# Shaping a minibinder against ArdA

The target is the antirestriction protein ArdA from Eubacteriales.

Target sequence: MDAESNDYRITEMELPFAEEVDEDTTVDRLNDFYYTYESLPADLKEDYGELMCHFTSLEELHQHRHDIIHYSWCKNMADVAKHLLDNDPAFAELDERLARYFDFEAYGQYLDDNGKFIETEHGIYELP

Starting binder sequence: QRVEFRVNRRSRARVEIVIRNRERAPEIVARFRELMLNFARGEARRRRRDERDFLRVEIRVSRR

Folding the sequences together gives this model.
Amino acid sequence: MDAESNDYRITEMELPFAEEVDEDTTVDRLNDFYYTYESLPADLKEDYGELMCHFTSLEELHQHRHDIIHYSWCKNMADVAKHLLDNDPAFAELDERLARYFDFEAYGQYLDDNGKFIETEHGIYELP
Amino acid sequence: QRVEFRVNRRSRARVEIVIRNRERAPEIVARFRELMLNFARGEARRRRRDERDFLRVEIRVSRR
Repeated sequence: MDAESNDYRITEMELPFAEEVDEDTTVDRLNDFYYTYESLPADLKEDYGELMCHFTSLEELHQHRHDIIHYSWCKNMADVAKHLLDNDPAFAELDERLARYFDFEAYGQYLDDNGKFIETEHGIYELP
Repeated sequence: QRVEFRVNRRSRARVEIVIRNRERAPEIVARFRELMLNFARGEARRRRRDERDFLRVEIRVSRR
């Protein structure tokens, strides 16, 4: 037990990472949480609450912060499917007549079924 | 002694503690104030606002 924790007790906290904190958390530990949180990319900080539903801790989110893909322009999985296929060389070679009738909604559902995607008001995130 | 630290009302950053060791109270308050100032600076940068408004930490002390 840290001797500093005996000098005070945290009774209330409204900070982004408040769920990581208990009444005996030291100020040094709080500073560590602050620096970890502040080092997150801005978009991850904006959606922090929703992202943390899929990670066990702020440290885990931070560890994977560069493995999260943010499709900020996508409103749904069909948008994600289209984006990925537009950048796929095999799909780019598909005859235009066939590509025009491609079912991006079905492919988006496949992606959603086989991956971790979350929707926020700021687009769709793909988690590792 | 109960101490509340709050950045301005536009920020949700707030901490409340109960000090058990009165002899160390000034040091404890200074450390928490510094933590809250860091939050204020971060919010000011993200919001592109005048940092003077975000460099203030309101400290409220009460006895219970």

All structures and binding effects described here are computed predictions, not laboratory measurements.

## The paired strand and its neighbors

What does R14Y/E16R/I19V do to the starting binder?

Prediction: Predicted affinity is much lower. Before the swaps, binder R14 and E16 pair backbone to backbone with an ArdA strand, R14 forms a salt bridge with target E12, and binder I19 only grazes the target. The variant cannot be placed reliably, so its contacts offer no explanation. The starting design remains the template, the best design so far, on which each step builds.

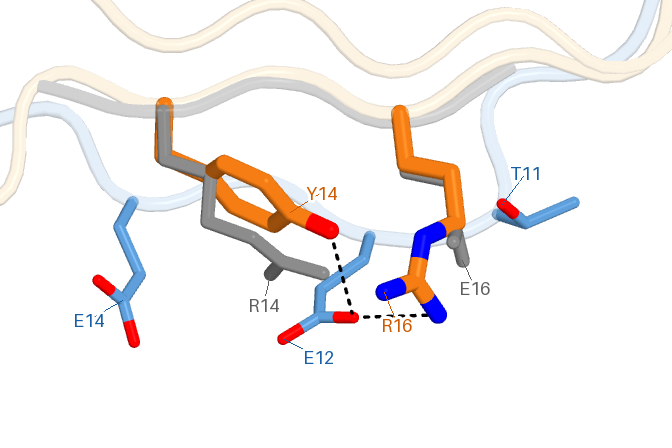
E16R and R14Y with target T11, E12 and E14, showing old side chains in gray, new ones in orange and target residues in blue. The close-ups each come from a single predicted structure, whose polar contacts are dashed; a bond that most other predictions lack is treated as absent in the text.

How does the template respond to R2Q/A13N/I17S/I28N?

Prediction: This step is computed to be strongly unfavorable and is dropped. Binder R2 and A13 hardly reach ArdA, but I17 rests on target I10, and I28 on target D7 and Y8. Making both isoleucines polar may weaken that packing, though there is no dependable model of the new complex to show it.

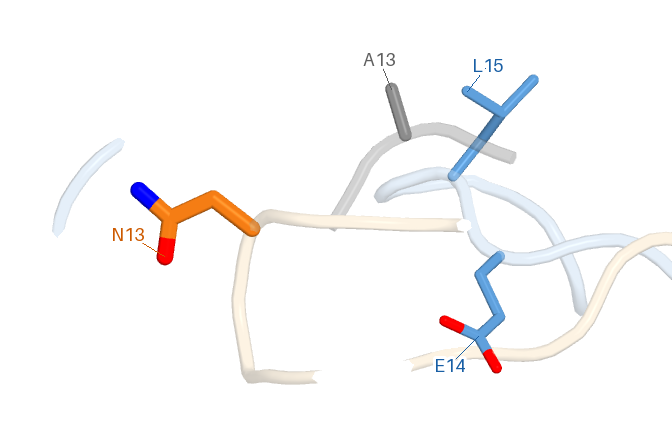
A13N laid onto the template's pose, near target E14 and L15.

What follows from R20Y/R24N/F39Y/G42K?

Prediction: The variant is a far poorer predicted binder, and the template stays. Binder R20 lies along target N6 through R9, and R24 pairs with the charge of target D7. Farther along the binder's helix, F39 meets target L15, P16, F17 and Y34, while G42 brushes target E38. With the new binding mode uncertain, no single swap can be blamed.

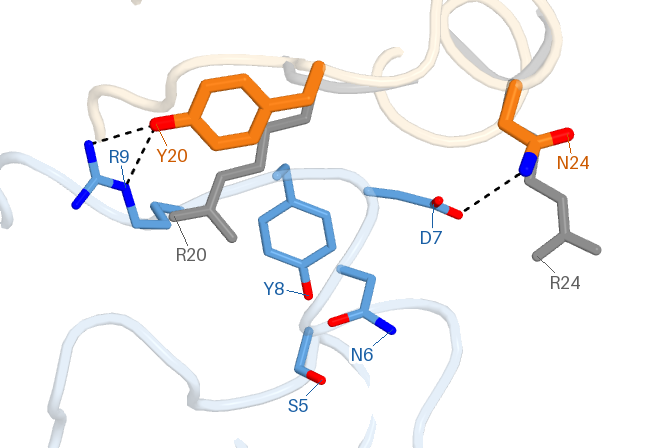
R20Y and R24N beside target S5 through R9.

What is the effect of I17V/V18I/I19A/N38Y?

Prediction: These swaps leave predicted affinity far lower and are set aside. In the template, binder I17 and V18 sit against target I10 and T11, I19 makes little contact, and N38 touches target Y34. Reshaping three consecutive strand residues could disturb the fit or the binder's own fold, but the variant's placement is too doubtful to tell.

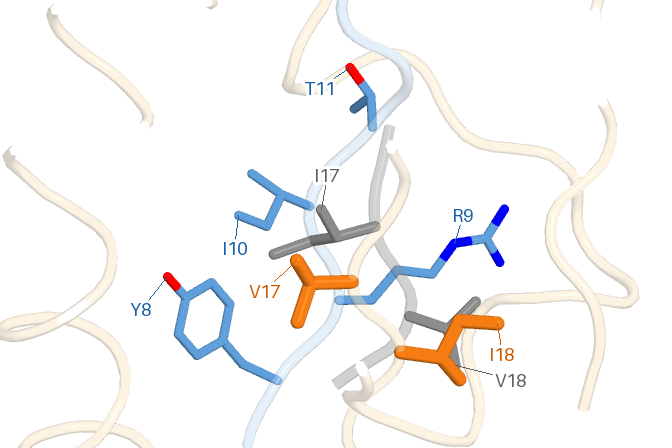
V18I and I17V opposite target Y8, R9, I10 and T11.

## The strand and the helix around binder F32

How does R14Y/E16I/F32I fare?

Prediction: It is computed to be very unfavorable, so the template is unchanged. Binder R14 and E16 both lie against target E12, while F32 spans target Y8, V27 and L30. Isoleucine may cover that patch less well than an aromatic ring, although no trustworthy pose emerges and the strand swaps could also contribute.

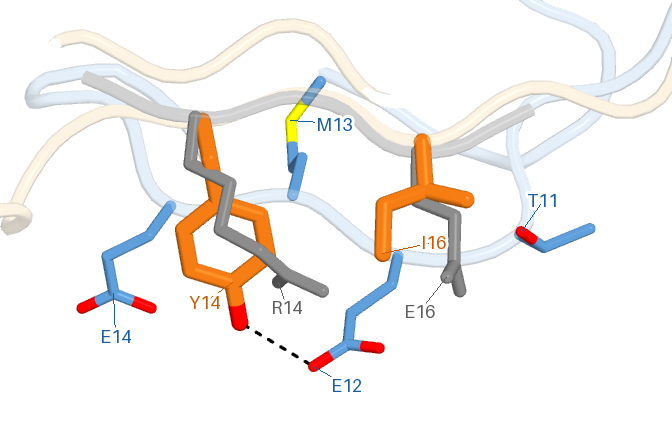
E16I and R14Y alongside target T11 through E14.

What happens with R31A/F32Q/R46A, all in the binder's helix?

Prediction: The result is a much poorer predicted binder and is not kept. Alanines cannot form the salt bridges that binder R31 makes with target E4 and R46 with target E38, and glutamine replaces the hydrophobic ring of F32. Any of these losses might matter, and where the variant sits is unresolved.

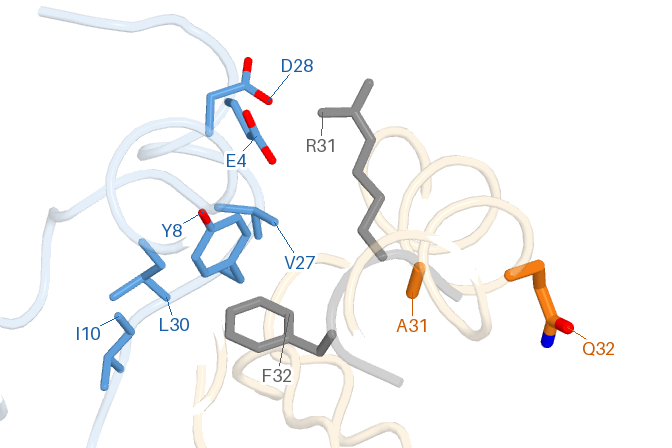
F32Q and R31A overlaid on the template's pose, with target E4, Y8, V27 and L30.

Where does R2K/I17Q/I19L leave the design?

Prediction: Predicted affinity is far lower than for the template, which stays. R2K and I19L are conservative swaps at positions that scarcely meet ArdA. I17Q puts an amide where a hydrocarbon lay against target I10, making it a plausible suspect, but it is not tested alone and the variant has no convincing pose.

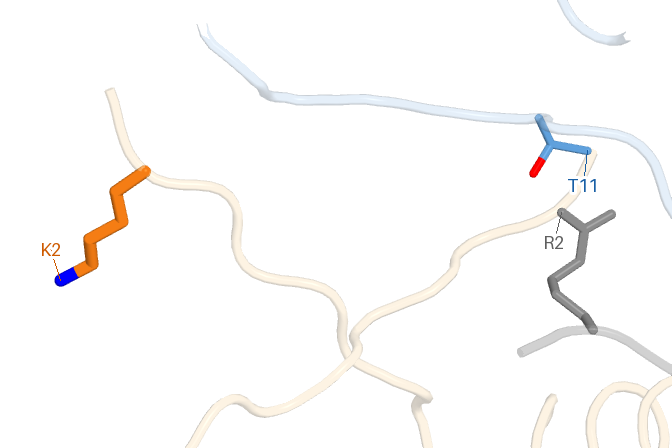
R2K laid onto the template's pose beside target T11.

What comes of R14K/E16Q/I17V/F32L?

Prediction: The combination is computed to be highly unfavorable and is discarded. Each new residue resembles the old one, yet the complex no longer takes a well-defined shape. Binder I17 and F32 both shrink, so thinner packing against target Y8, I10, V27 and L30 is one possible cause.

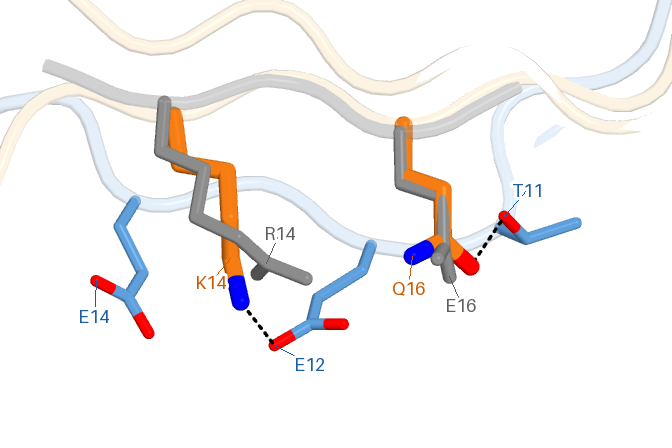
E16Q and R14K with target T11, E12 and E14.

## The two ends of the strand

How does V18N/N21G/R31E compare with the template?

Prediction: It is a far poorer predicted binder and goes no further. Binder V18 leans on target T11, N21 hydrogen-bonds to target D7, and R31 pairs with target E4. Glycine removes the N21 side chain, and glutamate brings a negative charge toward an acidic partner. Both may hurt, though the new contacts cannot be read with confidence.

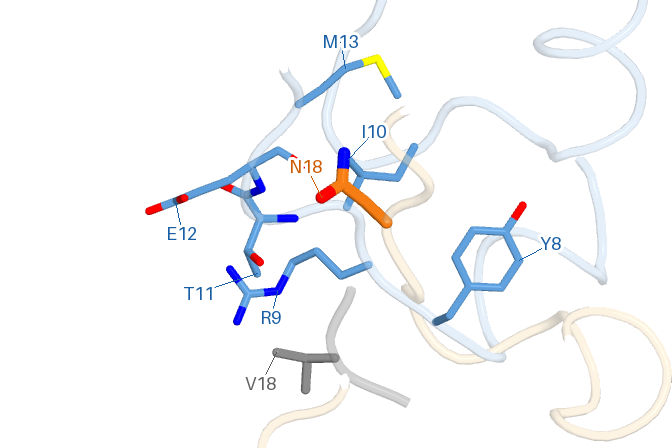
V18N superimposed on the template's pose, opposite target Y8 through M13.

What does R14F/E16N/I28R/F39I change?

Prediction: Predicted affinity is again much lower, leaving the template in place. Besides altering two neighbors of target E12, the step puts a long, charged side chain where binder I28 meets target D7 and Y8. It also removes the F39 ring from beside target P16 and Y34. Poorer helix packing is a reasonable guess, with no reliable structure to check it against.

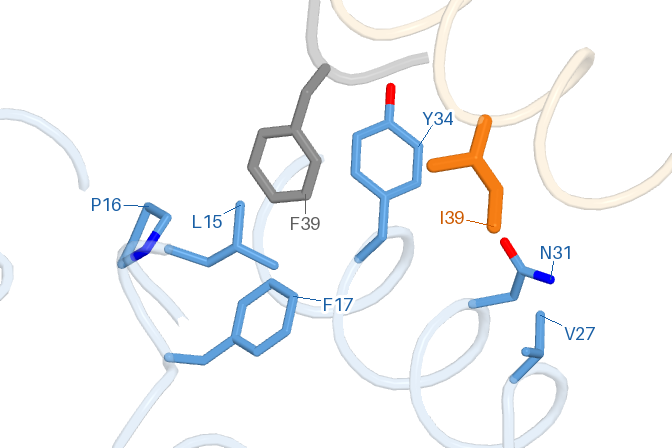
F39I on the template's pose, among target L15, P16, F17 and Y34.

What happens with A13Y/R14Y/V18E?

Prediction: This variant is a better predicted binder and becomes the template. Where alanine hardly reached ArdA, binder Y13 lies against target L15 and P16. Binder Y14 trades the salt bridge with target E12 for a hydrogen bond, rests on target E12 and E14, and keeps the backbone pairing. Binder E18 gives up valine's contact with target T11 and forms a salt bridge with target R9. Binder R2 now touches target T11, though it also nears the like charge of R9.

Added hydrophobic contact at one end of the strand and charge matching at the other probably help, but the credit cannot be divided. R14Y also appeared in two unfavorable steps, so its companions evidently matter.

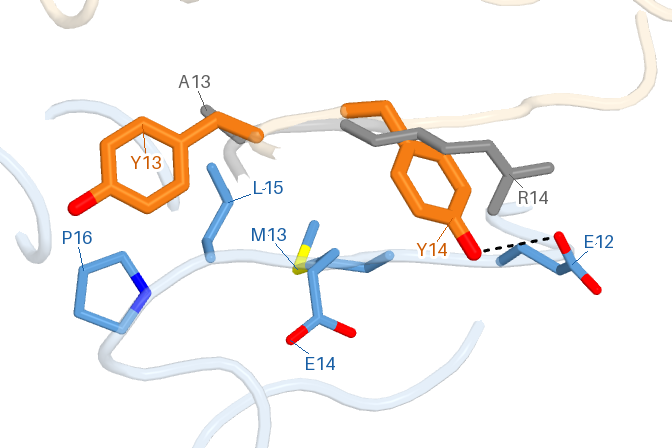
R14Y and A13Y beside target E12 through P16.

How does this template take V15Y/I19Y/N21I?

Prediction: The swaps are computed to be strongly unfavorable and are not adopted. Binder V15 fits against target M13 and L15, I19 sits at the fringe of the contact, and N21 hydrogen-bonds to target D7. Two tyrosines may crowd the strand, and isoleucine has no side-chain hydrogen bond to offer. The variant's position on ArdA is left uncertain.

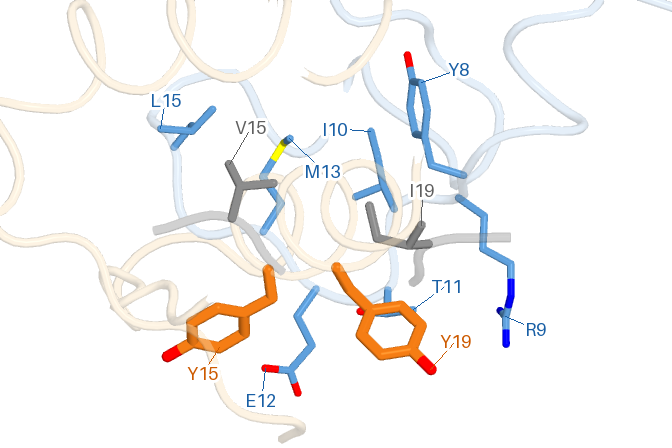
V15Y and I19Y laid onto the template's pose, with target Y8 through M13 and L15.

What is the result of Y14I/I17Y/N21D/N38T?

Prediction: Predicted affinity is far lower, and the template holds. The step removes the binder's ring from target E12 and E14, enlarges the residue facing target I10, sets an acid beside target D7, and alters a contact with target Y34. Crowding and repulsion are both plausible, but no clear bound arrangement distinguishes them.

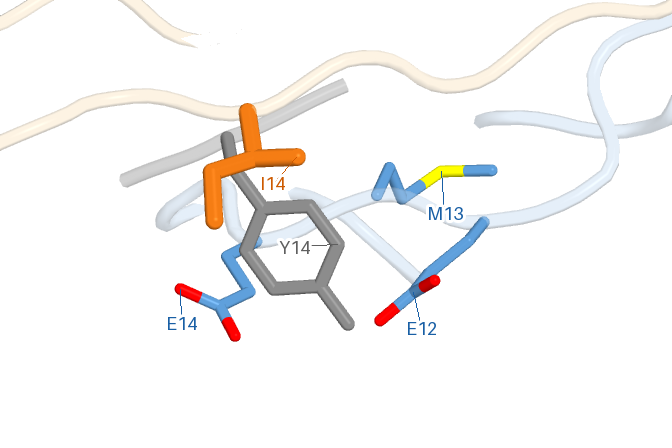
Y14I next to target E12, M13 and E14.

What about R2Q/Y14L/E18R?

Prediction: This makes a much poorer predicted binder, which is dropped. Binder E18 pairs with target R9, so an arginine there would be expected to turn attraction into repulsion. Leucine also lacks the hydroxyl of Y14, which hydrogen-bonds to target E12, and R2Q changes a contact with target T11. Without a credible new pose, their shares remain unknown.

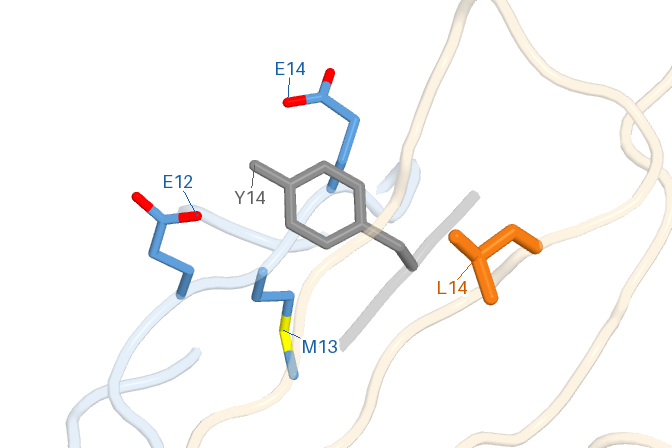
Y14L overlaid on the template's pose, with target E12, M13 and E14.

How does R12G/E16R/E34Q/L35F fare?

Prediction: The step is computed to be favorable, and all four swaps enter the template. Binder E16 sat close to the like charge of target E12; R16 forms a salt bridge with it and keeps the backbone pairing, while losing a side-chain hydrogen bond to target T11. Binder F35 retains leucine's contacts with target L30 and N31 and extends to target L15 and F17.

Nearby, binder Y14 gains contact with target M13, and F32 with target I10, while binder R2 leaves target T11 and F39 leaves target F17. Binder G12 only skims ArdA and Q34 has no lasting contact, so E16R and L35F are the likelier contributors, though neither is isolated. E16R was also in the unfavorable first step, with different companions on a different template.

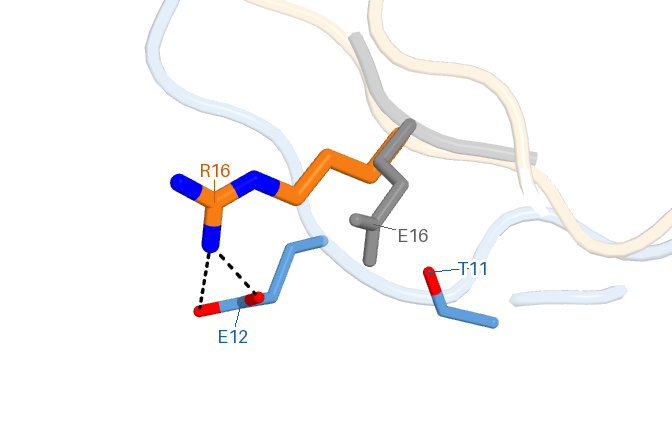
E16R opposite target T11 and E12.

## The loop and helix around target L15

What does R2M/Y13P/R16F/F35Y do?

Prediction: Predicted affinity is much lower, so the template is retained. Binder P13 only grazes the target loop that Y13 covered, and F16 keeps the backbone bonds but loses the salt bridge with target E12. Binder Y35 no longer contacts target L15 or F17, perhaps because its hydroxyl suits that hydrophobic spot poorly. Binder V15, E18 and F32 also lose packing against target M13, R9 and I10, respectively. A new contact between binder M2 and target T11 does not compensate.

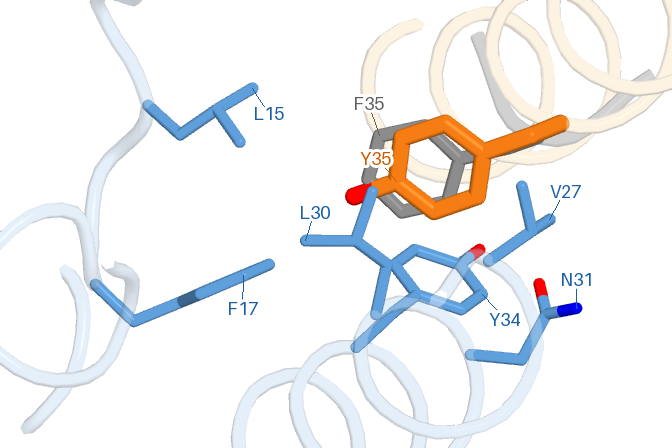
F35Y among target L15, F17, V27, L30, N31 and Y34.

What follows from I19M/I28L/N38L/F39D?

Prediction: The set is computed to be very unfavorable and is left behind. Binder F39 nestles against target L15, P16 and Y34, where a short, charged aspartate seems a poor substitute. The other swaps alter neighbors of target D7, Y8 and Y34, however, and the variant cannot be positioned with any certainty.

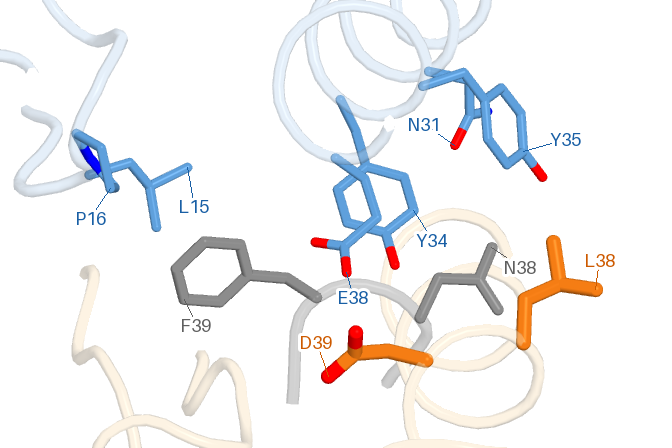
F39D and N38L laid onto the template's pose, near target L15, P16, Y34 and E38.

How does the template respond to Y13A/V15I/R31E?

Prediction: The variant is a poorer predicted binder and is not carried forward. Binder A13 loses the packing against target L15 and P16. Binder E31 still touches target V27 but forfeits arginine's salt bridges with target E4 and D28. Since binder I15 keeps valine's partners, the other two swaps seem the more likely causes.

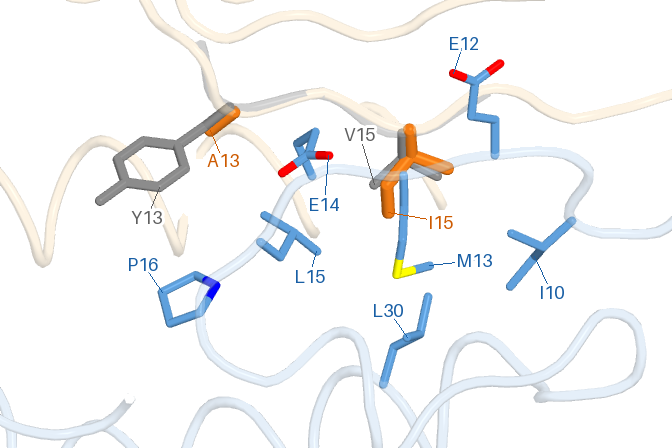
V15I and Y13A with target M13, E14, L15 and P16.

What is the effect of R2F/Y13L/R20Y/F35I?

Prediction: Predicted affinity is lower, and the template stands. Binder Y20 replaces a like-charge encounter with target R9 by a hydrogen bond, while F2 hardly meets ArdA. Binder L13 keeps target P16 but not L15, and I35 trades target L15 and F17 for V27, although binder F39 regains F17. Along the strand, binder R16 loses its salt bridge, and V15 and E18 lose packing against target M13 and R9. These losses appear to outweigh any gain.

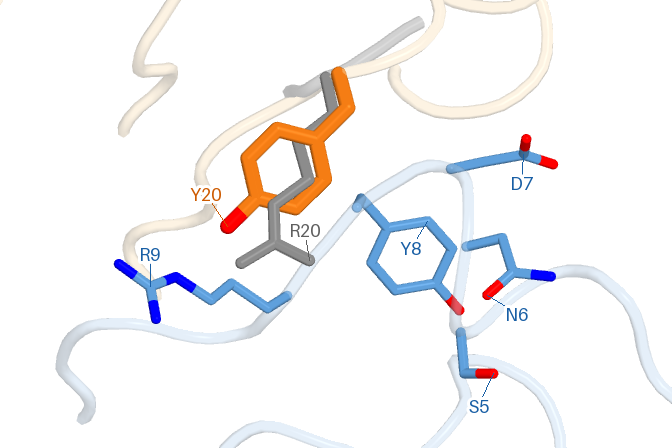
R20Y beside target S5 through R9.

## The whole interface

The best design overall carries R12G/A13Y/R14Y/E16R/V18E/E34Q/L35F. It is a far better predicted binder than the starting design, and its interface is modelled with confidence.

Final binder sequence: QRVEFRVNRRSGYYVRIEIRNRERAPEIVARFRQFMLNFARGEARRRRRDERDFLRVEIRVSRR

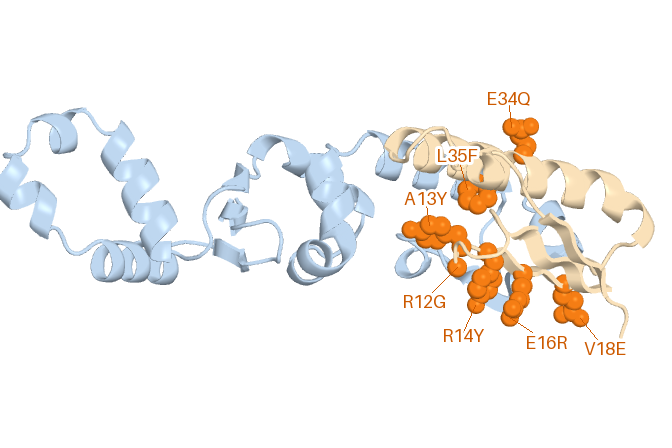
The final complex, with ArdA in pale blue, the binder in pale orange and side chains that differ from the start as orange spheres.

The predictions favor a binder strand that pairs its backbone with target R9 through E14 and matches the charges along it: arginine at binder position 16 for target E12, and glutamate at 18 for target R9. Hydrophobic V15 and I17 on the binder cover target M13, L15 and I10, while tyrosines at 13 and 14 spread over target E12 through P16. Just past the strand, binder R20, N21 and R24 hold target D7 through hydrogen bonds and a salt bridge.

On the binder's helix, the favored pattern is isoleucine at 28 and phenylalanines at 32, 35 and 39, covering the surface formed by target Y8, I10, L15, P16, F17, V27, L30 and Y34. Arginine at 31 complements target E4 and D28.

The predictions disfavor combinations that make the hydrophobic positions polar, shrink the aromatic side chains, add bulky rings at binder 15, 17 or 19, or introduce like charges opposite target D7, R9 or E4. Even conservative swaps can fare badly together. Because every step changes several residues, these preferences are best supported as combinations, and the role of each single swap remains an inference.